The target is an OsmC family protein from Actinoplanes.

Target sequence: MALVQSGQTASVASIRDHAVVMDRPSSHGGSDAGPMGGETLLAAVGGCFMSTFYAAAQARSVPIEGATSRVTGVFVANPRRFGSIHIEVSCDSCPPADLEHLVEVAERGCLVAATLRQGMAVTASVAAEPAHPRRPADAAGA

Starting binder sequence: SLLALLSPEERERYDRGELEDISAEIIRSPKGITLLFIHSFTDEITVYIINSRKAIVKFLRERGLDVDVETDEELIEWLEENLGIKVISSSQ

Backbone model:
Amino acid sequence: MALVQSGQTASVASIRDHAVVMDRPSSHGGSDAGPMGGETLLAAVGGCFMSTFYAAAQARSVPIEGATSRVTGVFVANPRRFGSIHIEVSCDSCPPADLEHLVEVAERGCLVAATLRQGMAVTASVAAEPAHPRRPADAAGA
Amino acid sequence: SLLALLSPEERERYDRGELEDISAEIIRSPKGITLLFIHSFTDEITVYIINSRKAIVKFLRERGLDVDVETDEELIEWLEENLGIKVISSSQ
Repeated sequence: MALVQSGQTASVASIRDHAVVMDRPSSHGGSDAGPMGGETLLAAVGGCFMSTFYAAAQARSVPIEGATSRVTGVFVANPRRFGSIHIEVSCDSCPPADLEHLVEVAERGCLVAATLRQGMAVTASVAAEPAHPRRPADAAGA
Repeated sequence: SLLALLSPEERERYDRGELEDISAEIIRSPKGITLLFIHSFTDEITVYIINSRKAIVKFLRERGLDVDVETDEELIEWLEENLGIKVISSSQ
């Protein structure tokens, strides 16, 4: 693929009939036309991981609706780089045990995760339930 | 503002002055919409990839935002009007 300059600071990658725009924020001398390369890398890790997750679900006849991922890259120094990337997955339509299994399968089968793992920690987990109700679910089993 | 999208834990970090950058974009394709929400704190970058209108509405409501939309188009308008989030189309 080729990256083509757009404006003074942005780059556009044309991939089949899609475009990916990358830039820097104005505070770093860019025009804020798109995410930075590091942000785009994390988005690509999440996207590739979730593609593997969806394929695993399909192969096991587990229907998936409304899956969300949260990808965090933590910096280390000398030089500044990602020292670890973690992928959290949530999906309300999927029973917790199935979700945990699919995440494990995707973690083992993801090309991008395996590739990056040569130089950093890459891990995945099922996300904790966001905005957990203050129910005594922790006090009373259901 | 995009600060409304921060979780309670992320809000505490913002209050301590640790937020460096925050941004969000809408990706629209024939298959639906995705919200990309990205923030950088002093020691990490986090990317949220939220697919479908249902998941986006749930995410907004978990942040206390009053959203009442029935179509992808209505959600896009809501996001632009209330949060200033712009559409980036990969298929245009």

Everything said here about structures and effects is computed by a structural model, not measured: likely, but unverified.

## Trial 1: S91Y

What happens when the small serine at binder position 91, in the loop at the very end of the chain, becomes a large aromatic tyrosine? The edit is predicted to leave binding about where it was, so S91 stays in the working design. The original serine only brushes the target's H18, while Y91 lies firmly against it. A new contact has appeared, then, without a predicted gain. Perhaps one aromatic contact at the end of the chain adds too little to matter.

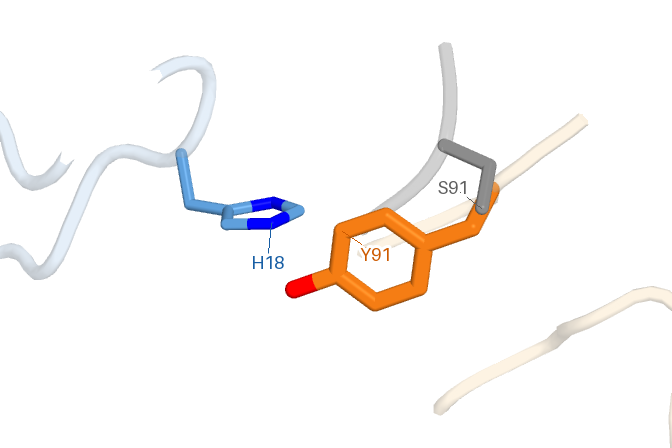
Close-up of S91Y, with the old side chain in gray, the new one in orange and the target's H18 in blue. Throughout, dashed lines are the polar contacts of just the one model drawn; the text goes by what most predictions agree on, which may be fewer bonds.

## Trial 2: S40N + I45N + V47A

Can the binder trade grease for polarity along its strands? S40N, in strand 2, enlarges a polar side chain; I45N, in strand 3, makes an oily one polar; V47A, also in strand 3, trims one down. Together the three edits are predicted to weaken binding, and none is kept. N40 does gain a hydrogen bond to the target's E39, which S40 barely reaches. But I45 packs against the target's E39, L42, F75 and F82, and N45 keeps only the two phenylalanines. V47 packs on L42 and A43, and A47 loses both. The backbone hydrogen bonds from 45 to G73 and from 47 to V71 survive, so the strand still pairs with the target. The likely cost is lost nonpolar packing, though the trial can't divide it between positions 45 and 47.

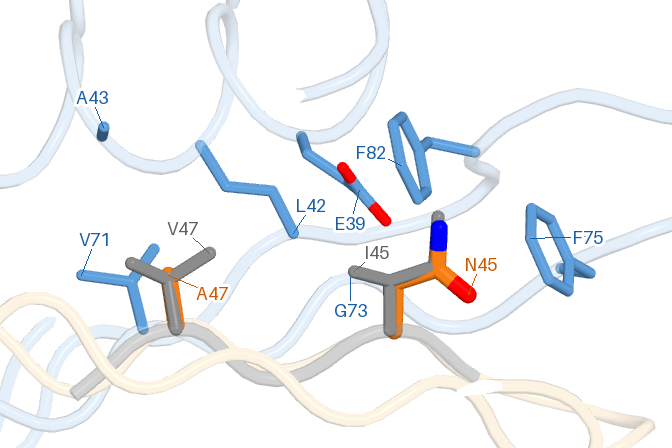
Close-up of I45N and V47A, with the target's E39, L42, A43, V71, G73, F75 and F82.

## Trial 3: Y48K + I49V

Farther along strand 3, what if tyrosine 48 becomes a positively charged lysine while isoleucine 49 gives up a little bulk as valine? The pair underperforms the working design in silico, and both edits are dropped. Y48 packs on the target's R70 and hydrogen-bonds to it. K48 still lies against R70, but the hydrogen bond is gone and two positive charges now sit close together, which probably hurts. At the neighboring position, V49 keeps its backbone hydrogen bond with S69 and loses the packing that I49 has on A43 and G46. Either change could contribute.

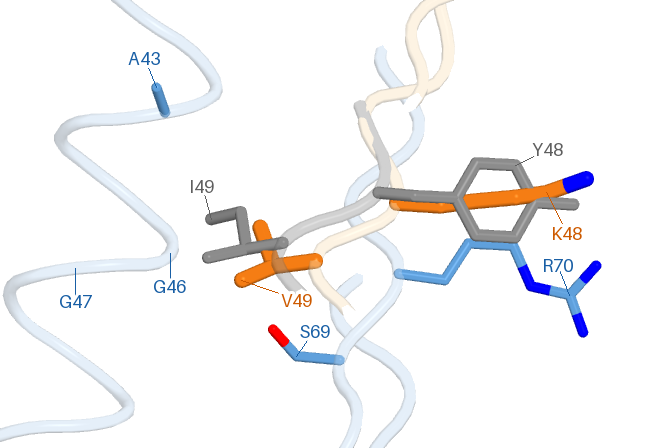
Close-up of Y48K and I49V, with the target's A43, G46, G47, S69 and R70.

## Trial 4: T46I

What does a single swap from threonine to isoleucine do at position 46, in the middle of strand 3? It is predicted to strengthen binding, and I46 joins the working design. T46 packs on the target's R70 and hydrogen-bonds to T72. I46 gives up that hydrogen bond and packs on both residues instead. Since this edit stands alone, the predicted gain belongs to it. The extra nonpolar surface plausibly more than repays the lost hydrogen bond. Elsewhere, the binder's K54 also settles against the target's E65.

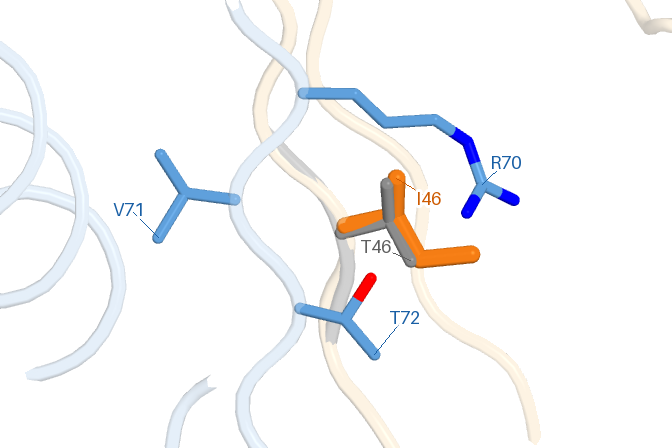
Close-up of T46I, with the target's R70, V71 and T72.

## Trial 5: I45V

If isoleucine 45 is shortened to valine, still oily but smaller, does the binder notice? Hardly: the edit performs about as well as the working design in silico, and I45 remains. V45 still packs on the target's L42, F75 and F82 and keeps its backbone hydrogen bond with G73. It loses its contact with E39, and K54 no longer packs on E65. Valine probably gets by because it remains nonpolar and still meets most of the same neighbors.

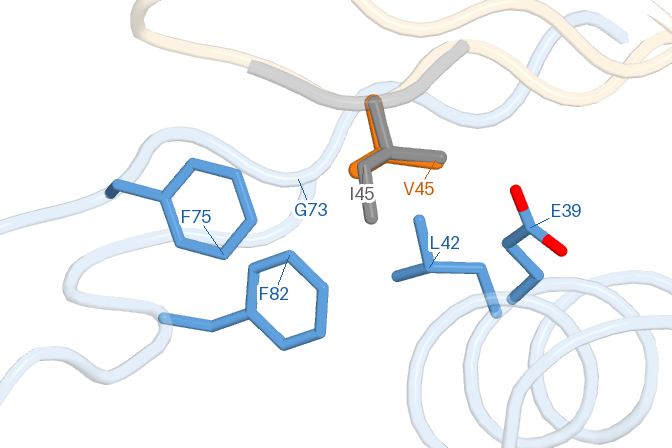
Close-up of I45V, with the target's E39, L42, G73, F75 and F82.

## Trial 6: A4S + D21E + I46L

Here are three modest substitutions: A4S in a loop near the start of the chain, D21E in strand 1, and I46L at the position just changed to isoleucine. Do they add up to anything? They are predicted to destabilize the complex, and the working design stays as it was. Position 4 has no lasting contact with the target before or after. E21 actually reaches more than D21 does, packing on the target's P25 and hydrogen-bonding to S27. L46, however, keeps R70 and loses T72. Leucine carries its bulk differently from isoleucine, which may explain that lost contact, but the trial doesn't show which edit drives the result.

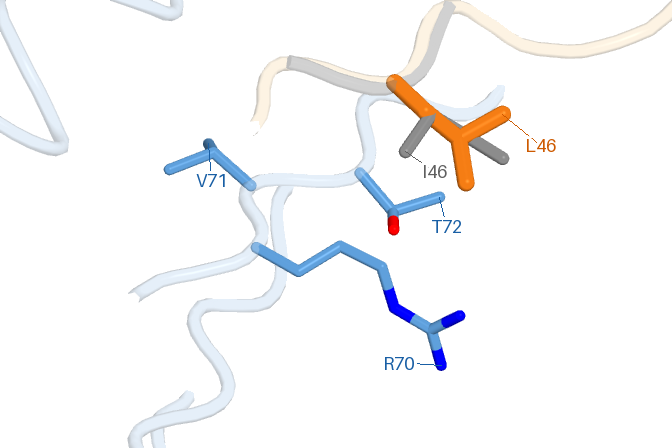
Close-up of I46L, with the target's R70, V71 and T72.

## Trial 7: E10H + Y48F

How much depends on the polar groups around the target's R70? E10H replaces an acid in helix 1 with histidine, and Y48F removes only the hydroxyl from the tyrosine in strand 3. The pair is predicted to weaken binding, so E10 and Y48 both stay. E10 forms a salt bridge with R70, and H10 merely grazes it. F48 still packs on R70 but can't make the hydrogen bond that Y48 does. An arginine plausibly prefers a negative charge and a polar partner to neither, though the two losses come together and can't be weighed separately.

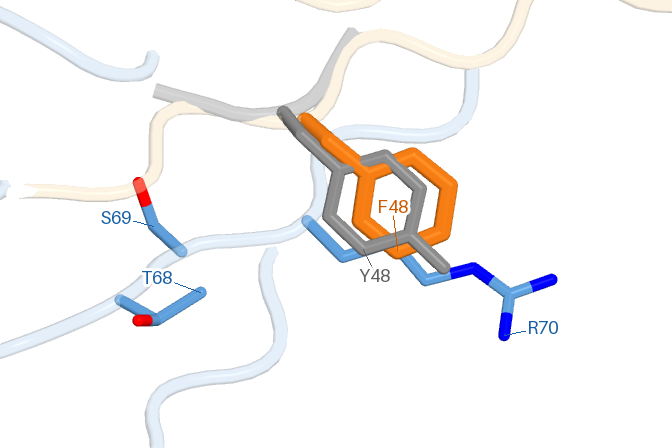
Close-up of Y48F, with the target's T68, S69 and R70.

## Trial 8: E20D + D21S + T42Y

What if strand 1 is edited at two adjacent positions, with E20D shortening an acid and D21S removing one, while T42Y puts a large aromatic residue in the loop before strand 3? The trio outperforms the working design in silico, and all three edits are carried forward. D20 now comes near the target's H28, where E20 has no steady contact. S21 shifts from the edge of P25, S27 and H28 to the edge of E39. Y42 gains a hydrogen bond to R80, but through its backbone rather than its aromatic side chain. Against this, K54 stops packing on E65 and A55 on G66. Removing a negative charge near E39 may help, but the contacts don't say which edit matters most.

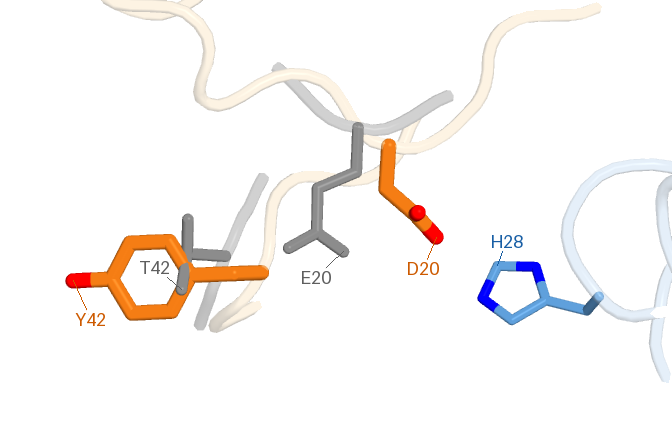
Close-up of E20D and T42Y, with the target's H28.

## Trial 9: V47I + I50A

Can bulk be moved along strand 3, adding some at position 47 with V47I and removing some at 50 with I50A? The pair is predicted to weaken binding greatly, and neither edit is kept. I47 looks good by itself: it keeps the target's L42 and A43, adds E39 and holds its backbone hydrogen bond with V71. A50 only skims T68, on which I50 packs. The damage also spreads, as I49 loses its packing on G46 and N51 its backbone hydrogen bond with A67, while A55 regains G66. A poor fit for the new sizes may disturb the strand, but which edit is responsible remains open.

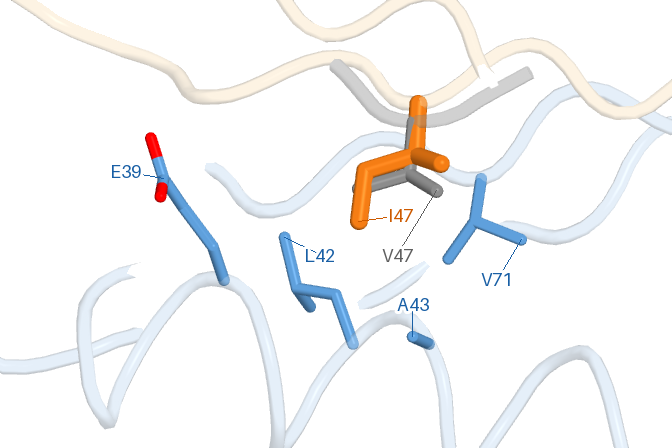
Close-up of V47I, with the target's E39, L42, A43 and V71.

## Trial 10: H39S + I50V

Suppose position 50 is trimmed only as far as valine, and histidine 39 in strand 2 becomes serine: what then? This pair is predicted to strengthen binding, and S39 and V50 enter the working design. Neither 39 nor its replacement has a steady contact with the target. V50 touches A67 and T68 only lightly, so direct packing there has actually loosened, and I46 lets go of T72. The one clear gain is at S40, which now hydrogen-bonds to the target's E39. These contacts don't fully explain the improvement, especially since N40 made a hydrogen bond to E39 in a trio that fell behind.

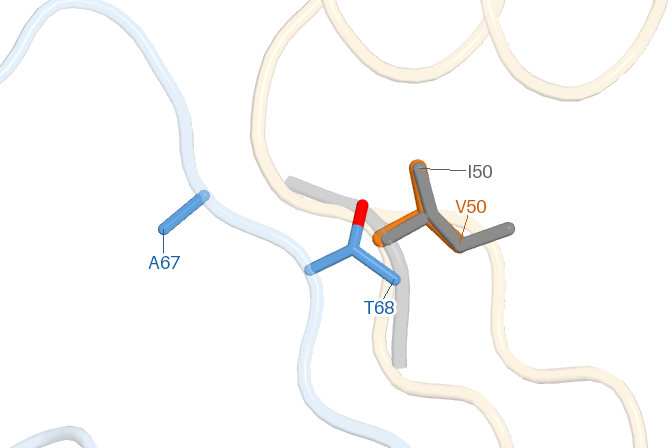
Close-up of I50V, with the target's A67 and T68.

## Trial 11: S52G + K54A

Does the binder need its side chains where strand 3 gives way to helix 2? S52G strips one from the loop, and K54A cuts a charged one back at the start of the helix. The predicted effect is negligible, and the working design keeps S52 and K54. S52 only brushes the target's E65 and G66, and G52 has no steady contact. K54 forms a salt bridge with E65, which A54 cannot. That salt bridge may be worth little, perhaps because it is exposed to water.

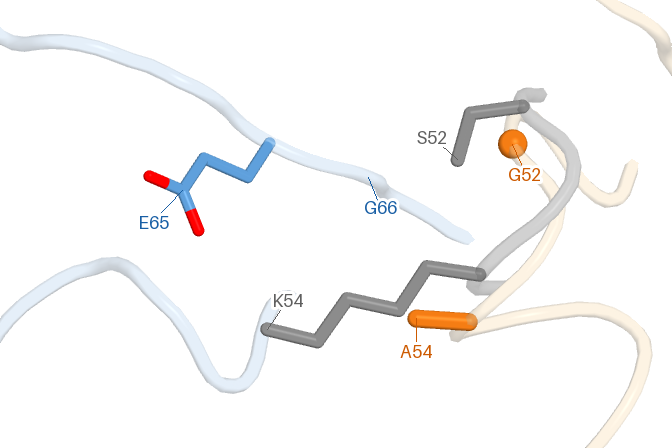
Close-up of S52G and K54A, with the target's E65 and G66.

## Trial 12: K31G + E44P

What becomes of two loops when lysine 31 turns into glycine and glutamate 44 into rigid proline? The pair is predicted to stabilize the complex, and both edits are carried forward. Position 31 has no steady target contact either way. P44 packs on the target's T72 and V74, just as E44 does. The change shows next door: D43 trades its backbone-to-backbone hydrogen bond with F75 for one from its side chain to F75's backbone, and also packs on F75. Proline's nonpolar surface may suit V74 better than a charged side chain, though K31G could share the credit.

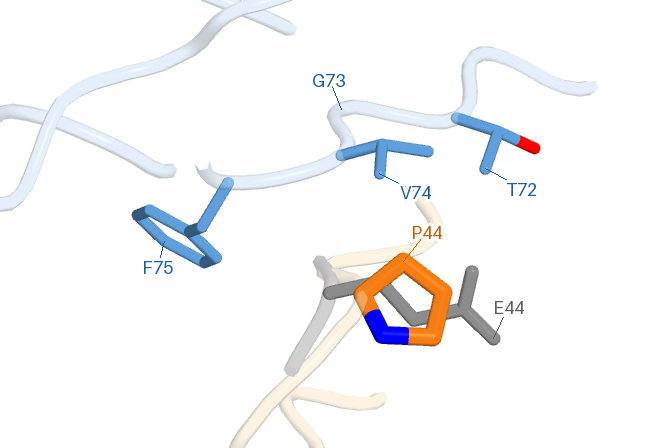
Close-up of E44P, with the target's T72, G73, V74 and F75.

## Trial 13: K54N

If lysine 54 becomes asparagine, polar but uncharged and shorter, does the outcome shift? Binding is predicted to hold steady, and K54 stays. The salt bridge with the target's E65 is lost, and N54 barely reaches that residue. This edit stands alone, and it agrees with the earlier alanine pair: the charge at 54 seems to contribute little.

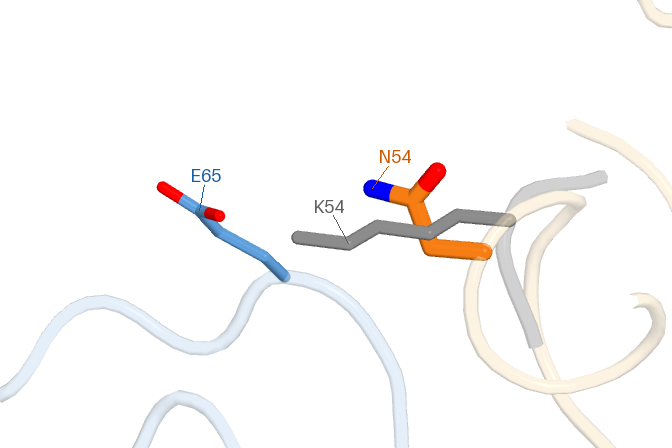
Close-up of K54N, with the target's E65.

## Trial 14: N51L

At the end of strand 3, would an oily leucine serve better than asparagine 51? The model sees no real difference, so N51 stays. N51 hydrogen-bonds to the target's Y54, whereas L51 packs on Y54 and M50. The backbone hydrogen bond with A67 is present in both. Polar and nonpolar contacts appear to balance here.

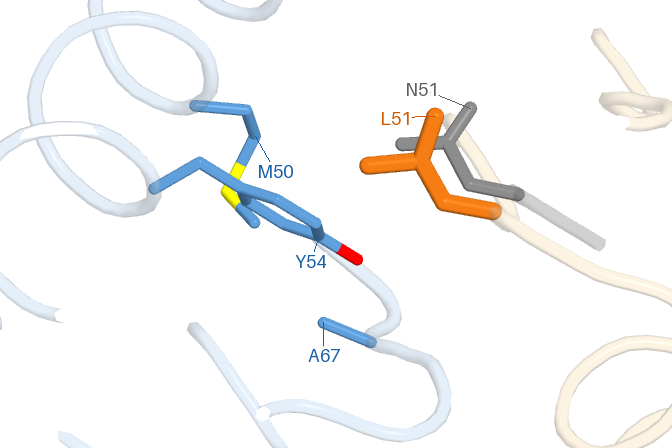
Close-up of N51L, with the target's M50, Y54 and A67.

## Trial 15: I45K + N51D

Now for charge at both ends of strand 3: what do I45K, a positive lysine, and N51D, a negative aspartate, do together? They come out level with the working design in silico, and neither is adopted. K45 loses the target's E39, L42 and F82, still packs on F75, and sits near the like-charged R80. Its backbone hydrogen bond with G73 persists. D51 keeps the hydrogen bond to Y54 and packs on it too, while S52 loses its hydrogen bond to the backbone of E65. So much lost packing might be expected to cost something, and the contacts don't explain why it doesn't.

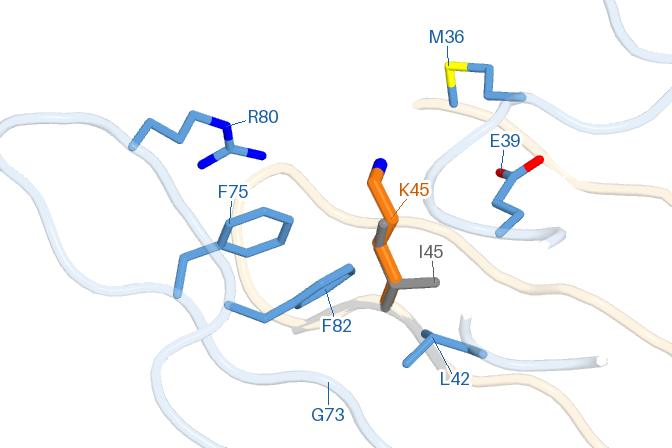
Close-up of I45K, with the target's M36, E39, L42, G73, F75, R80 and F82.

## Trial 16: A55I

Can helix 2 use more bulk, with alanine 55 enlarged to isoleucine? The edit is predicted to make no appreciable difference, and A55 remains. Both side chains pack on the target's G66. Meanwhile N51 loses its hydrogen bond to Y54, and S52 its bond to the backbone of E65. Glycine has no side chain to grip, which may be why extra bulk finds little reward.

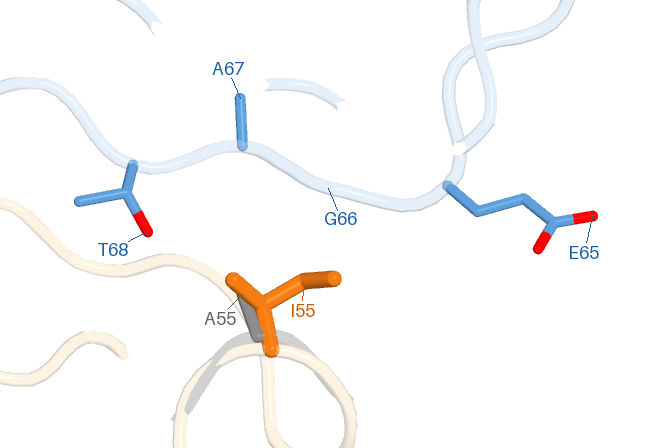
Close-up of A55I, with the target's E65, G66, A67 and T68.

## Trial 17: E9H + D43L + Y48F

What if three polar side chains are changed at once: E9H in helix 1, D43L in the loop before strand 3, and Y48F within that strand? The trio is predicted to destabilize the complex severely, and all three edits are rejected. E9 forms a salt bridge with the target's R70, and H9 has no steady contact. F48 again packs on R70 without the hydrogen bond. E10, though unedited, loses its own salt bridge with R70. L43 packs on V74 and has a backbone hydrogen bond with F75, but not the side-chain one D43 makes. I38 also loses P35, and P44 loses T72. Stripping R70 of its negative partners is a plausible cause, but the shares of the three edits can't be separated.

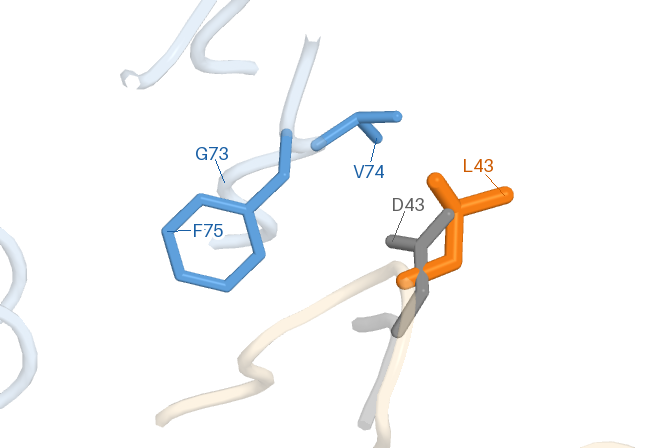
Close-up of D43L, with the target's G73, V74 and F75.

## The final design

The best design overall is the working design left by trial 12. It carries E20D, D21S, K31G, H39S, T42Y, E44P, T46I and I50V, and is predicted to bind far more strongly than the starting design.

Final binder sequence: SLLALLSPEERERYDRGELDSISAEIIRSPGGITLLFISSFYDPIIVYIVNSRKAIVKFLRERGLDVDVETDEELIEWLEENLGIKVISSSQ

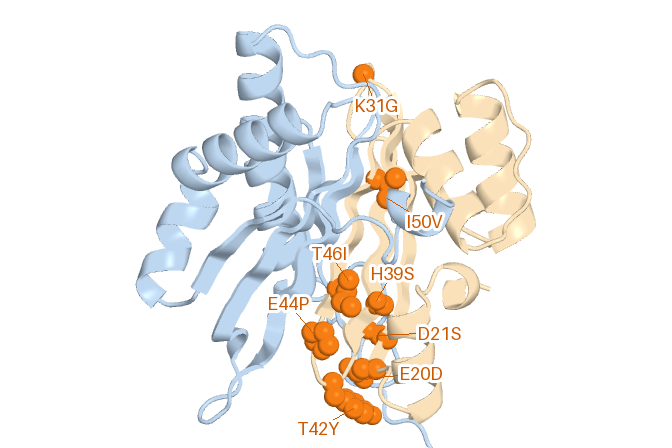
The whole final complex, with the target in pale blue, the binder in pale orange, and the side chains that differ from the start as orange spheres.

## What this target wants from a binder

The predictions favor a binder built around strand 3, whose backbone pairs with the target's A67, S69, V71 and G73 through positions 51, 49, 47 and 45. On that frame, position 46 wants isoleucine: it beat threonine on its own, while leucine appeared only in a losing trio. Valine is the safe choice at 47, since alanine and isoleucine both came in losing combinations. Valine also did well at 50, alongside H39S, whereas alanine there belonged to a pair that fell far behind.

R70 on the target favors acids at 9 and 10 and tyrosine at 48. Histidine at either helix position, and lysine or phenylalanine at 48, appeared only in losing combinations, so these are sound cautions rather than isolated proofs. Aspartate at 43 and proline at 44 suit the stretch from T72 to F75, with the same reservation about shared credit.

Other positions are more forgiving. Position 45 accepts valine, and even lysine alongside N51D, although asparagine was part of a losing trio. Positions 51, 54 and 55 tolerate quite different side chains with little predicted change, as does 91. What to avoid, then, is placing positive charge beside R70, removing its polar partners, or resizing several strand 3 side chains at once. A new contact is no guarantee either: several edits gained one without any predicted benefit.